# Reshaping a nanobody against a Paenibacillaceae protein

The target is a cytosolic protein from Paenibacillaceae, or possibly one domain of it.

Target sequence: MDGINNILDVKALLRRFGIVIYMGDRLTDYEMWEEELRELYQESMIDMEEFRAAMMILQKAKRNDVDV

Starting nanobody, numbered sequentially along the chain: QVQLVESGGGLVQPGGSLRLSCAASGFTISDYLMIWVRQAPGKGPEWIAYIETSGSIHRDDSTKGRFTISRDNAKNTLYLQMTSLKPEDTALYYCARGAGGYGGRVYRGPGTQVTVSS

Here is the predicted structure of the unmutated complex.
Amino acid sequence: MDGINNILDVKALLRRFGIVIYMGDRLTDYEMWEEELRELYQESMIDMEEFRAAMMILQKAKRNDVDV
Amino acid sequence: QVQLVESGGGLVQPGGSLRLSCAASGFTISDYLMIWVRQAPGKGPEWIAYIETSGSIHRDDSTKGRFTISRDNAKNTLYLQMTSLKPEDTALYYCARGAGGYGGRVYRGPGTQVTVSS
């Protein structure tokens, strides 16, 4: 898998599995997306590389959440 | 109560064709994004194709033109038509229902084995 480099890529991955995307309360949304990603990985819907890349991007976004 | 049961796998020669079925119960397939995923031995899972509630189809480039997703809403069944099969297509194939809403859950079936060998 190639191309999970930013929050837009994470949104595209989630959308592929029918996961609703919110942009309202950023931290709550990021935490929910992390839970959705864990579920996808646990159910063998995404591989480890996709999972780790997406989680790293969300964790970075959470640390930088001033103007996200 | 949500249940997905795949069938149609088996042993097939290179160049052959197979149609996989995914019988759904406990929900209406046209209300959800539906997905086919495969996992080869020793490899991570790989999405193949998905069909949106609208009927719009999206396919991964790796199987471009050889695999076609479709659904029959009257039978509540999802299909994967596979042609020009190659040994590297050998994998467990499973279908999944997308989450369907905020906080919703993805469900998958146990899968059907496809083995492409001479």
């Amino acid at each position: 898998m190639d191309g999970i480099n930013n929050i837009l890529d994470v949104k595209a991955l989630l959308r592929r599995f029918g996961i609703v995307i919110y942009m309202g309360d950023r931290l709550t949304d990021y935490e929910m997306w992390e839970e959705e990603l864990r579920e996808l990985y646990q159910e063998s819907m995404i591989d480890m590389e996709e999972f780790r890349a997406a989680m790293m991007i969300l964790q970075k976004a959470k640390r930088n959440d001033v103007d996200v | 109560q949500v249940q997905l049961v795949e069938s149609g796998g088996g042993l097939v020669q290179p160049g052959g064709s197979l149609r996989l079925s995914c019988a759904a119960s406990g929900f209406t397939i046209s209300d959800y994004l539906m997905i086919w995923v495969r996992q080869a031995p020793g490899k991570g899972p790989e999405w193949i194709a998905y069909i949106e509630t609208s009927g719009s189809i999206h396919r991964d480039d790796s199987t471009k033109g050889r695999f076609t997703i479709s659904r029959d809403n009257a039978k509540n069944t999802l299909y994967l038509q596979m042609t020009s099969l190659k040994p590297e297509d050998t994998a467990l194939y499973y279908c999944a229902r997308g989450a369907g809403g905020y906080g919703g859950r993805v469900y998958r079936g146990p899968g059907t084995q496809v083995t492409v060998s001479s």

Every structure and binding outcome here is a computed prediction, and none has been measured.

## 1. Positions 33, 57 and 106

What happens when the binder changes leucine 33 to threonine, isoleucine 57 to lysine and valine 106 to isoleucine? Leu33 in CDR1 rests on the target's Arg16 and Phe17, Val106 in CDR3 meets its Leu40 and Met45, and Ile57 in CDR2 has no lasting contact.

The mutant is predicted to improve binding and becomes the template, the design that further swaps build on. Ile106 lies against the target's Glu39 and Leu40, with a backbone hydrogen bond to Glu39, while Thr33 only grazes the surface and Lys57 stays clear. Binder Glu52 gains a salt bridge to target Arg15, binder Arg105 loses one to Glu39, and backbone bonding shifts from the binder's Gly100 to Gly101. No single swap can take the credit.

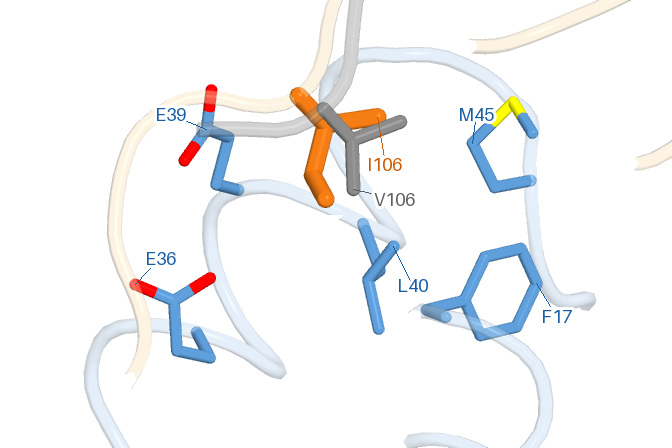
Valine 106 to isoleucine, with the old side chain gray, the new one orange and target residues, including Glu39, Leu40 and Met45, blue. Here and below, any dashes link polar atoms that lie close in one sampled model; the text counts only contacts that most of the models share.

## 2. Positions 101, 103 and 104

How does CDR3 respond to changing glycine 101 to tyrosine, glycine 103 to threonine and glycine 104 to alanine? Gly101 forms backbone hydrogen bonds with the target's Gly18, Val20 and Ile21, Gly103 brushes its Ile19 and Glu36, and Gly104 bonds to that glutamate.

By the model, this mutant is less likely to bind. Tyr101 and Thr103 find no stable partner, and Ala104 loses the hydrogen bond. Glycine's flexibility may help the loop lie against the target.

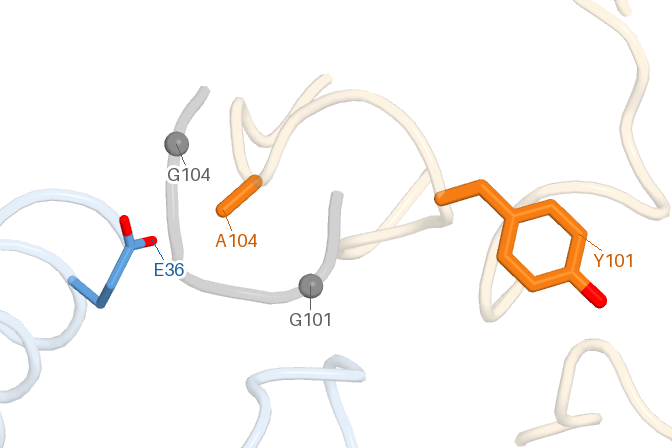
Glycine 101 to tyrosine and glycine 104 to alanine near target Glu36, with the old binder overlaid on the new pose.

## 3. Positions 102, 104 and 106

What about tyrosine 102 to glutamine, glycine 104 to aspartate and isoleucine 106 to threonine? In CDR3, Tyr102 covers the target's Ile21, Tyr22 and Met23, Gly104 bonds to its Glu36, and Ile106 sits on its Glu39 and Leu40.

The combination is predicted to be severely damaging. Gln102 and Asp104 hold no contact, and Thr106 keeps only a faint one. Polar replacements probably give up hydrophobic packing, and the target's glutamates may repel the aspartate.

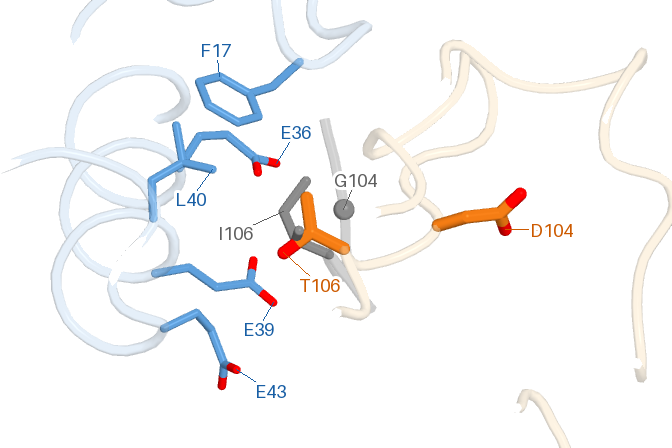
Isoleucine 106 to threonine and glycine 104 to aspartate, with target Glu36, Glu39 and Leu40.

## 4. Positions 50, 96 and 99

What follows from tyrosine 50 to glutamate, alanine 96 to tyrosine and alanine 99 to tyrosine? Tyr50 in CDR2 leans on the target's Arg16. In CDR3, Ala96 touches target Met45, while Ala99 meets Ile19 and bonds to the backbone of Phe17.

These swaps are predicted to impair binding badly. The model cannot place the mutant with confidence. Crowding by two new rings is plausible, but the cause is not isolated.

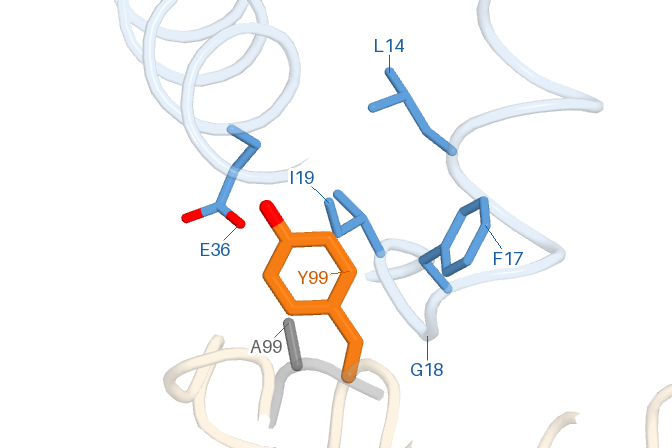
Alanine 99 to tyrosine, overlaid on the template's pose near target Phe17, Gly18 and Ile19.

## 5. Position 101

What does glycine 101 to tyrosine do alone? This CDR3 glycine pairs with the target's backbone at Gly18, Val20 and Ile21.

The swap is predicted to be damaging. Tyr101 makes no lasting contact, and its neighbor Tyr102 leaves the target's Ile21 and Met23. The ring seems to disturb the loop without adding anything, which could account for mutant 2 as well.

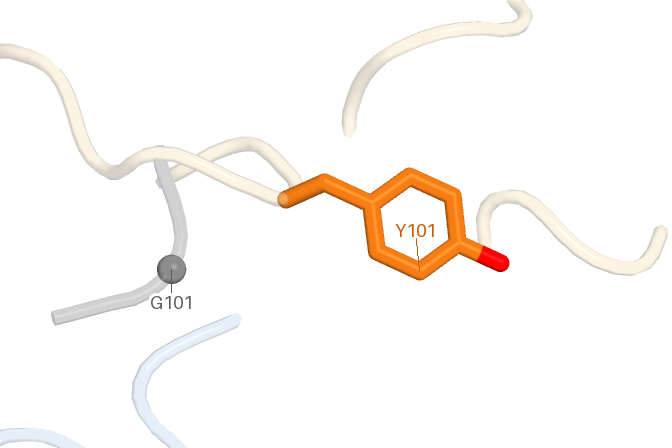
Glycine 101 to tyrosine, with the old binder overlaid on the new pose and no target residue near enough to draw.

## 6. Position 35

How does isoleucine 35 to leucine fare? Ile35, in CDR1, sits against the target's Phe17.

The model makes this mutant less likely to bind. Leu35 reaches both Arg16 and Phe17 on the target, but binder Val37 loses target Met45, and binder Gly101 loses some backbone bonds. The two side chains are the same size, so their different branching may shift how the binder sits.

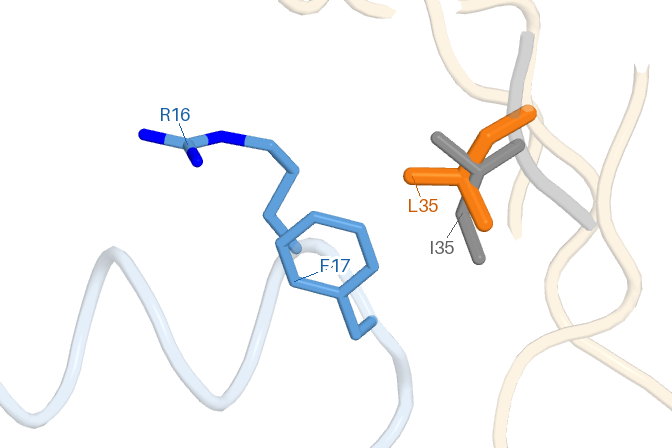
Isoleucine 35 to leucine beside target Arg16 and Phe17.

## 7. Positions 50, 99 and 106

What comes of tyrosine 50 to glutamine, alanine 99 to tyrosine and isoleucine 106 to tryptophan? The old residues contact the target at Arg16, at Phe17 and Ile19, and at Glu39 and Leu40, respectively.

Binding is predicted to be greatly impaired. Yet Gln50 still meets target Arg16, Tyr99 adds a hydrogen bond to target Glu36, and Trp106 spreads onto target Glu43 and Met45. Binder Gly101 loses its backbone bonds, but the contacts do not readily explain so large a drop.

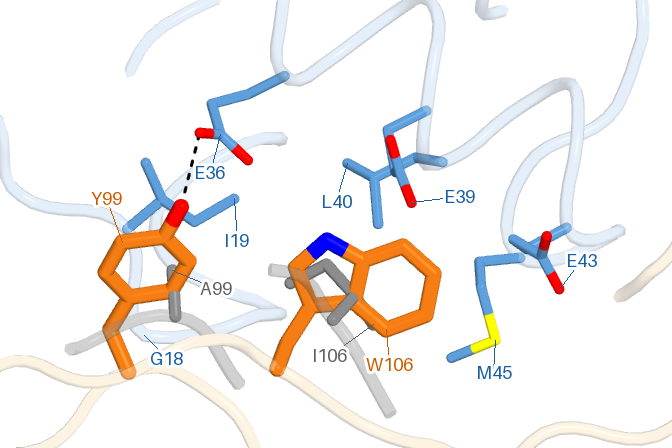
Isoleucine 106 to tryptophan and alanine 99 to tyrosine among target Ile19, Glu36, Glu39, Glu43 and Met45.

## 8. Positions 33, 35 and 105

Where do threonine 33 to alanine, isoleucine 35 to phenylalanine and arginine 105 to glutamine lead? Ile35 presses on the target's Phe17, Thr33 skims its Arg15, Arg16 and Gly18, and Arg105 in CDR3 just reaches its Glu39.

This mutant is far less likely to bind, by the model, and has no reliable pose. Since even leucine is unfavorable at position 35, the bulkier phenylalanine is a reasonable suspect.

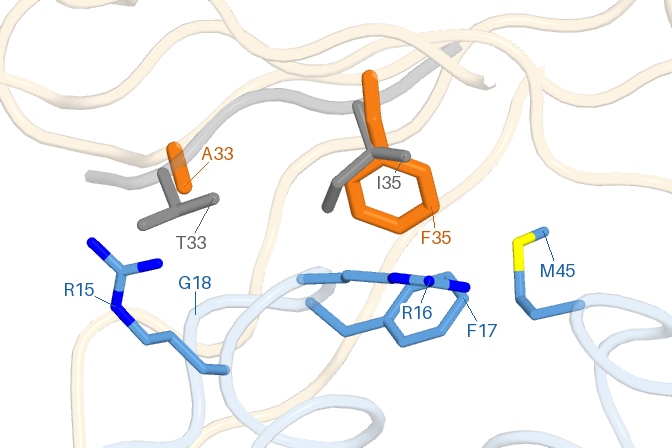
Isoleucine 35 to phenylalanine and threonine 33 to alanine, with target Arg16, Phe17 and Met45.

## 9. Position 96

What is the effect of alanine 96 to arginine? Ala96 lies at the base of CDR3, against the target's Met45.

This swap alone is predicted to be highly damaging, leaving no dependable complex. A long, charged side chain probably cannot fit where a methyl group meets a hydrophobic surface.

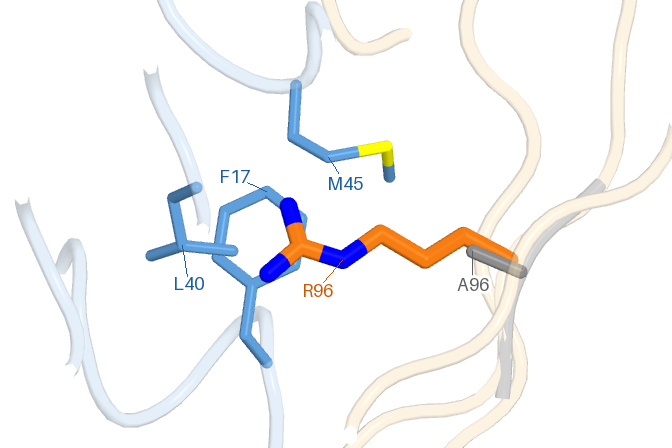
Alanine 96 to arginine, overlaid on the template's pose near target Phe17, Leu40 and Met45.

## 10. Position 50

What is the effect of tyrosine 50 to alanine? The CDR2 ring lies against the target's Arg16.

The swap is predicted to be advantageous, and this mutant becomes the template. Ala50 hardly reaches Arg16, but the binder's framework Trp47 now hydrogen bonds to that residue's backbone, and both Trp47 and Thr33 settle on target Phe17. Removing the ring may let this face sit closer. Binder Gly101 loses its backbone bonds, so those appear dispensable in this arrangement.

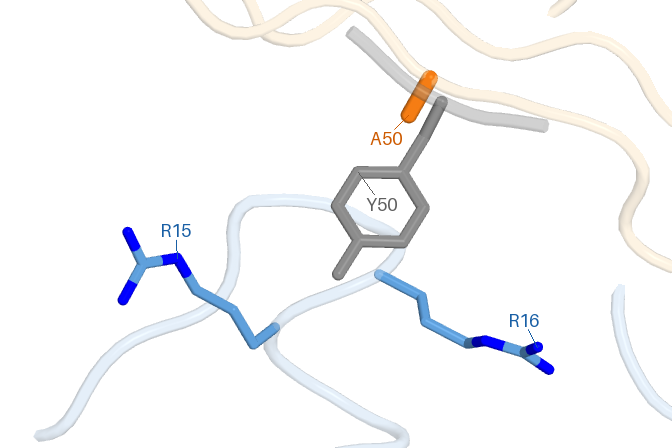
Tyrosine 50 to alanine beside target Arg15 and Arg16.

## 11. Position 98

How does the new template take glycine 98 to arginine? This CDR3 glycine only brushes the target's Phe17.

The swap is predicted to impair binding sharply. Arg98 reaches target Ile19 and forms a salt bridge with Glu36, but binder Ala99 loses its backbone bond to Phe17 and its hold on Gly18 and Ile19. The new charge pair apparently cannot repay that disruption.

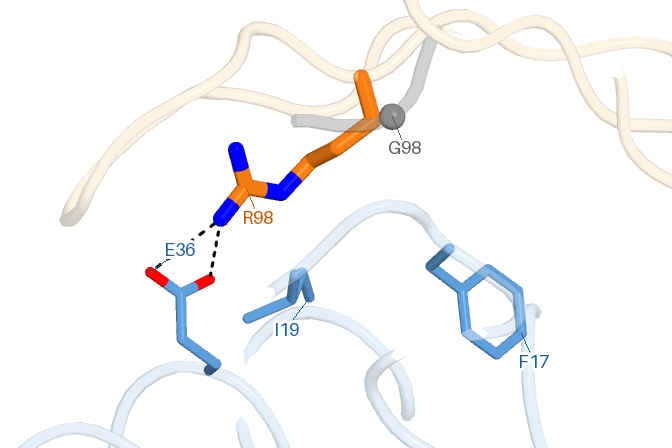
Glycine 98 to arginine with target Phe17, Ile19 and Glu36.

## 12. Positions 33, 103 and 106

What about threonine 33 to phenylalanine, glycine 103 to phenylalanine and isoleucine 106 to valine? Thr33 now rests on the target's Phe17 and Gly18, Ile106 spans its Glu39, Leu40 and Met45, and Gly103 has no regular partner.

By the model, binding becomes much less likely, and the binder's placement is uncertain. Phe33 might crowd the target while Val106 covers less of it, but the effects cannot be separated.

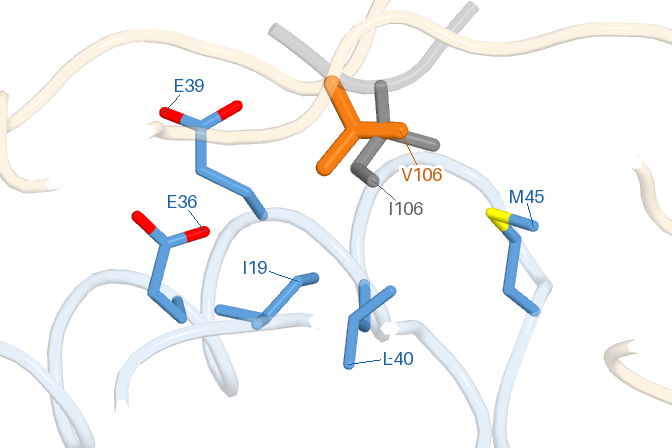
Isoleucine 106 to valine near target Glu39, Leu40 and Met45.

## 13. Positions 35, 103 and 106

How do isoleucine 35 to valine, glycine 103 to tryptophan and isoleucine 106 to asparagine play out? Ile35 contacts the target's Phe17 and Ile106 its Glu39, Leu40 and Met45, while Gly103 is free.

Together they are predicted to be very damaging, and no trustworthy pose emerges. Shortening one isoleucine and making the other polar may weaken the hydrophobic contact, though the tryptophan could also contribute.

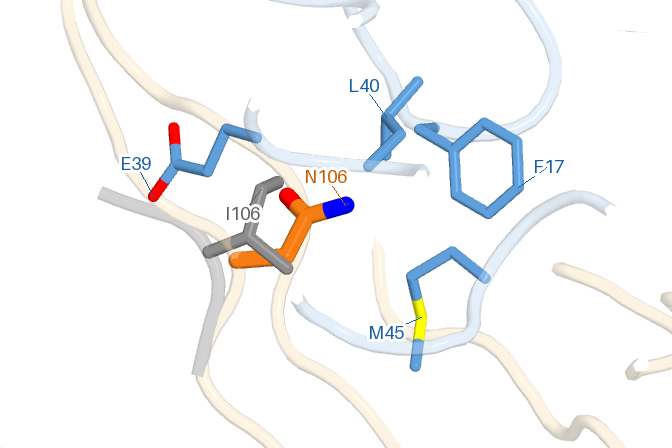
Isoleucine 106 to asparagine, overlaid on the template's pose near target Glu39, Leu40 and Met45.

## 14. Position 98

What does glycine 98 to isoleucine do? In the template, Gly98 makes only glancing contact with the target's Phe17.

The model finds this mutant far less likely to bind. Ile98 meets target Ile19, but binder Ala99 again loses its backbone bond to Phe17. A charged and a hydrophobic residue cause the same loss, which suggests there is little room for a side chain here.

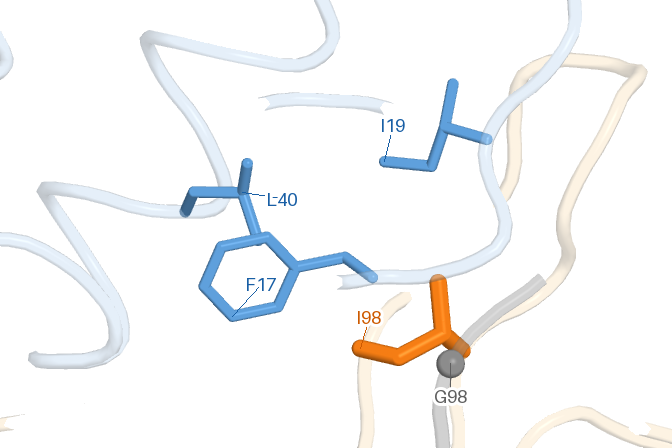
Glycine 98 to isoleucine with target Phe17, Ile19 and Leu40.

## 15. Positions 52, 103 and 105

What results from glutamate 52 to tryptophan, glycine 103 to isoleucine and arginine 105 to aspartate? Glu52 in CDR2 forms a salt bridge with the target's Arg15, Arg105 grazes its Glu39, and Gly103 holds nothing.

The set is predicted to impair binding severely, and the model settles on no clear arrangement. Losing the salt bridge and putting an acid near target Glu39 could both be costly.

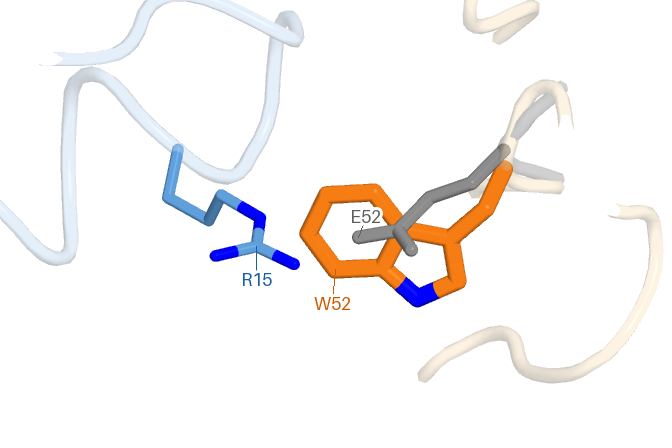
Glutamate 52 to tryptophan, overlaid on the template's pose beside target Arg15.

## 16. Positions 50, 99 and 106

How do alanine 50 to leucine, alanine 99 to histidine and isoleucine 106 to glutamine fare? Ala50 skims the target's Arg16, Ala99 lies along its Phe17, Gly18 and Ile19, and Ile106 covers its Glu39, Leu40 and Met45.

The swaps are predicted to be strongly damaging. Without a credible pose, added bulk at 50 and 99 and added polarity at 106 remain only possible causes.

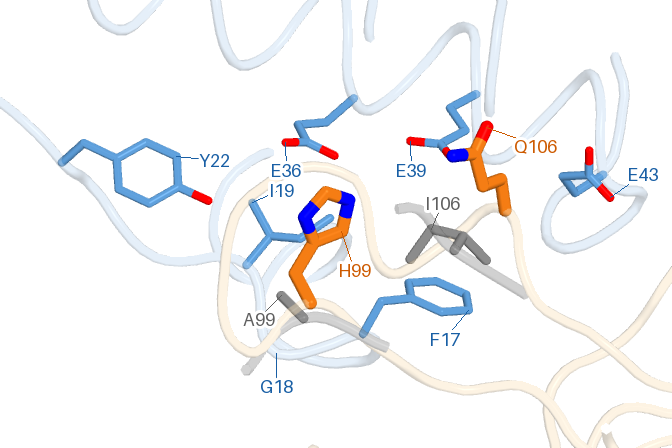
Alanine 99 to histidine and isoleucine 106 to glutamine, overlaid on the template's pose near target Phe17, Ile19 and Glu39.

## 17. Positions 52, 99 and 103

What happens with glutamate 52 to tryptophan, alanine 99 to phenylalanine and glycine 103 to phenylalanine? Glu52 pairs with the target's Arg15, Ala99 bonds to its Phe17 backbone, and Gly103 has no firm contact.

The mutant is much less likely to bind, by the model, and cannot be positioned reliably. Tryptophan cannot replace the charge pair, and a ring at 99 may obstruct a close approach.

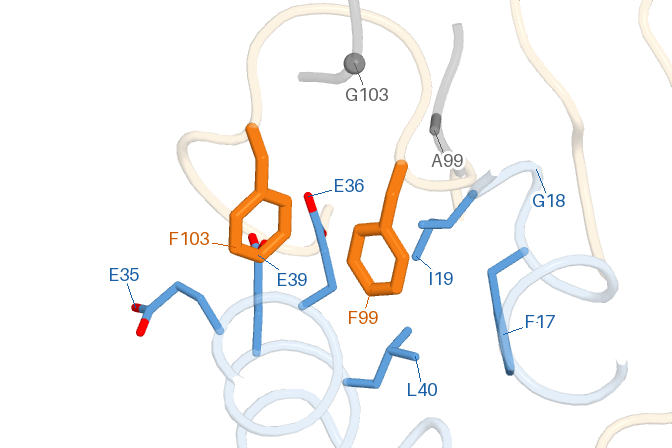
Alanine 99 to phenylalanine and glycine 103 to phenylalanine, overlaid on the template's pose near target Phe17, Ile19 and Glu36.

## 18. Position 50

What comes of alanine 50 to arginine? Ala50 makes only light contact with the target's Arg16.

The swap is predicted to impair binding, so the template keeps alanine. Arg50 lies against target Arg15 and Arg16 and hydrogen bonds to the Arg15 backbone. It also brings two positive charges together, and binder Glu52 loses its salt bridge to Arg15, which likely outweighs the gains.

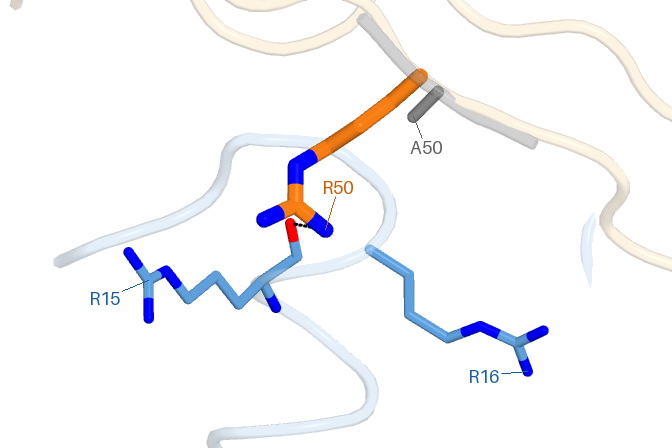
Alanine 50 to arginine beside target Arg15 and Arg16.

## What this target wants

The best design is mutant 10, which combines leucine 33 to threonine, tyrosine 50 to alanine, isoleucine 57 to lysine and valine 106 to isoleucine. By the model, it is far more likely to bind than the starting nanobody, although its interface is predicted with only moderate confidence.

Final sequence: QVQLVESGGGLVQPGGSLRLSCAASGFTISDYTMIWVRQAPGKGPEWIAAIETSGSKHRDDSTKGRFTISRDNAKNTLYLQMTSLKPEDTALYYCARGAGGYGGRIYRGPGTQVTVSS

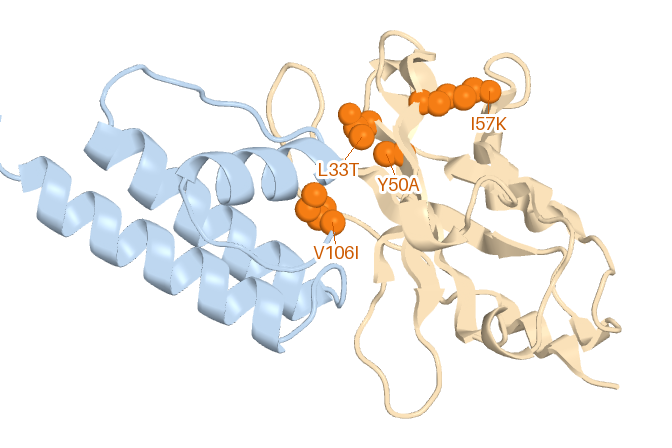
The final complex, with the target pale blue, the binder pale orange and side chains that differ from the start as orange spheres.

The predictions favor a close, hydrophobic fit around the target's Phe17, Leu40 and Met45. The binder's Thr33, Ile35 and Trp47 meet Phe17, its Ala96 touches Met45, and its Ile106 spans Glu39, Leu40 and Met45. Framework residues Pro45, Tyr94 and Arg108 complete the contact around target Met45, though no swap tests them. On the charged side, the binder's acidic Glu52 and Asp60 pair with the target's Arg15 and Arg16.

Elsewhere the predictions favor small binder residues. Single swaps support alanine at 50 and 96 and glycine at 98 and 101, as well as isoleucine over leucine at 35. The case for Ile106, and for Ala99 with its backbone bond to target Phe17, is less direct because they change only alongside other residues. The model's results argue against bulk at the base of CDR3, positive charge near target Arg15 and, more tentatively, polar residues at 106. Extra contacts are not expected to help when they displace the close fit already in place.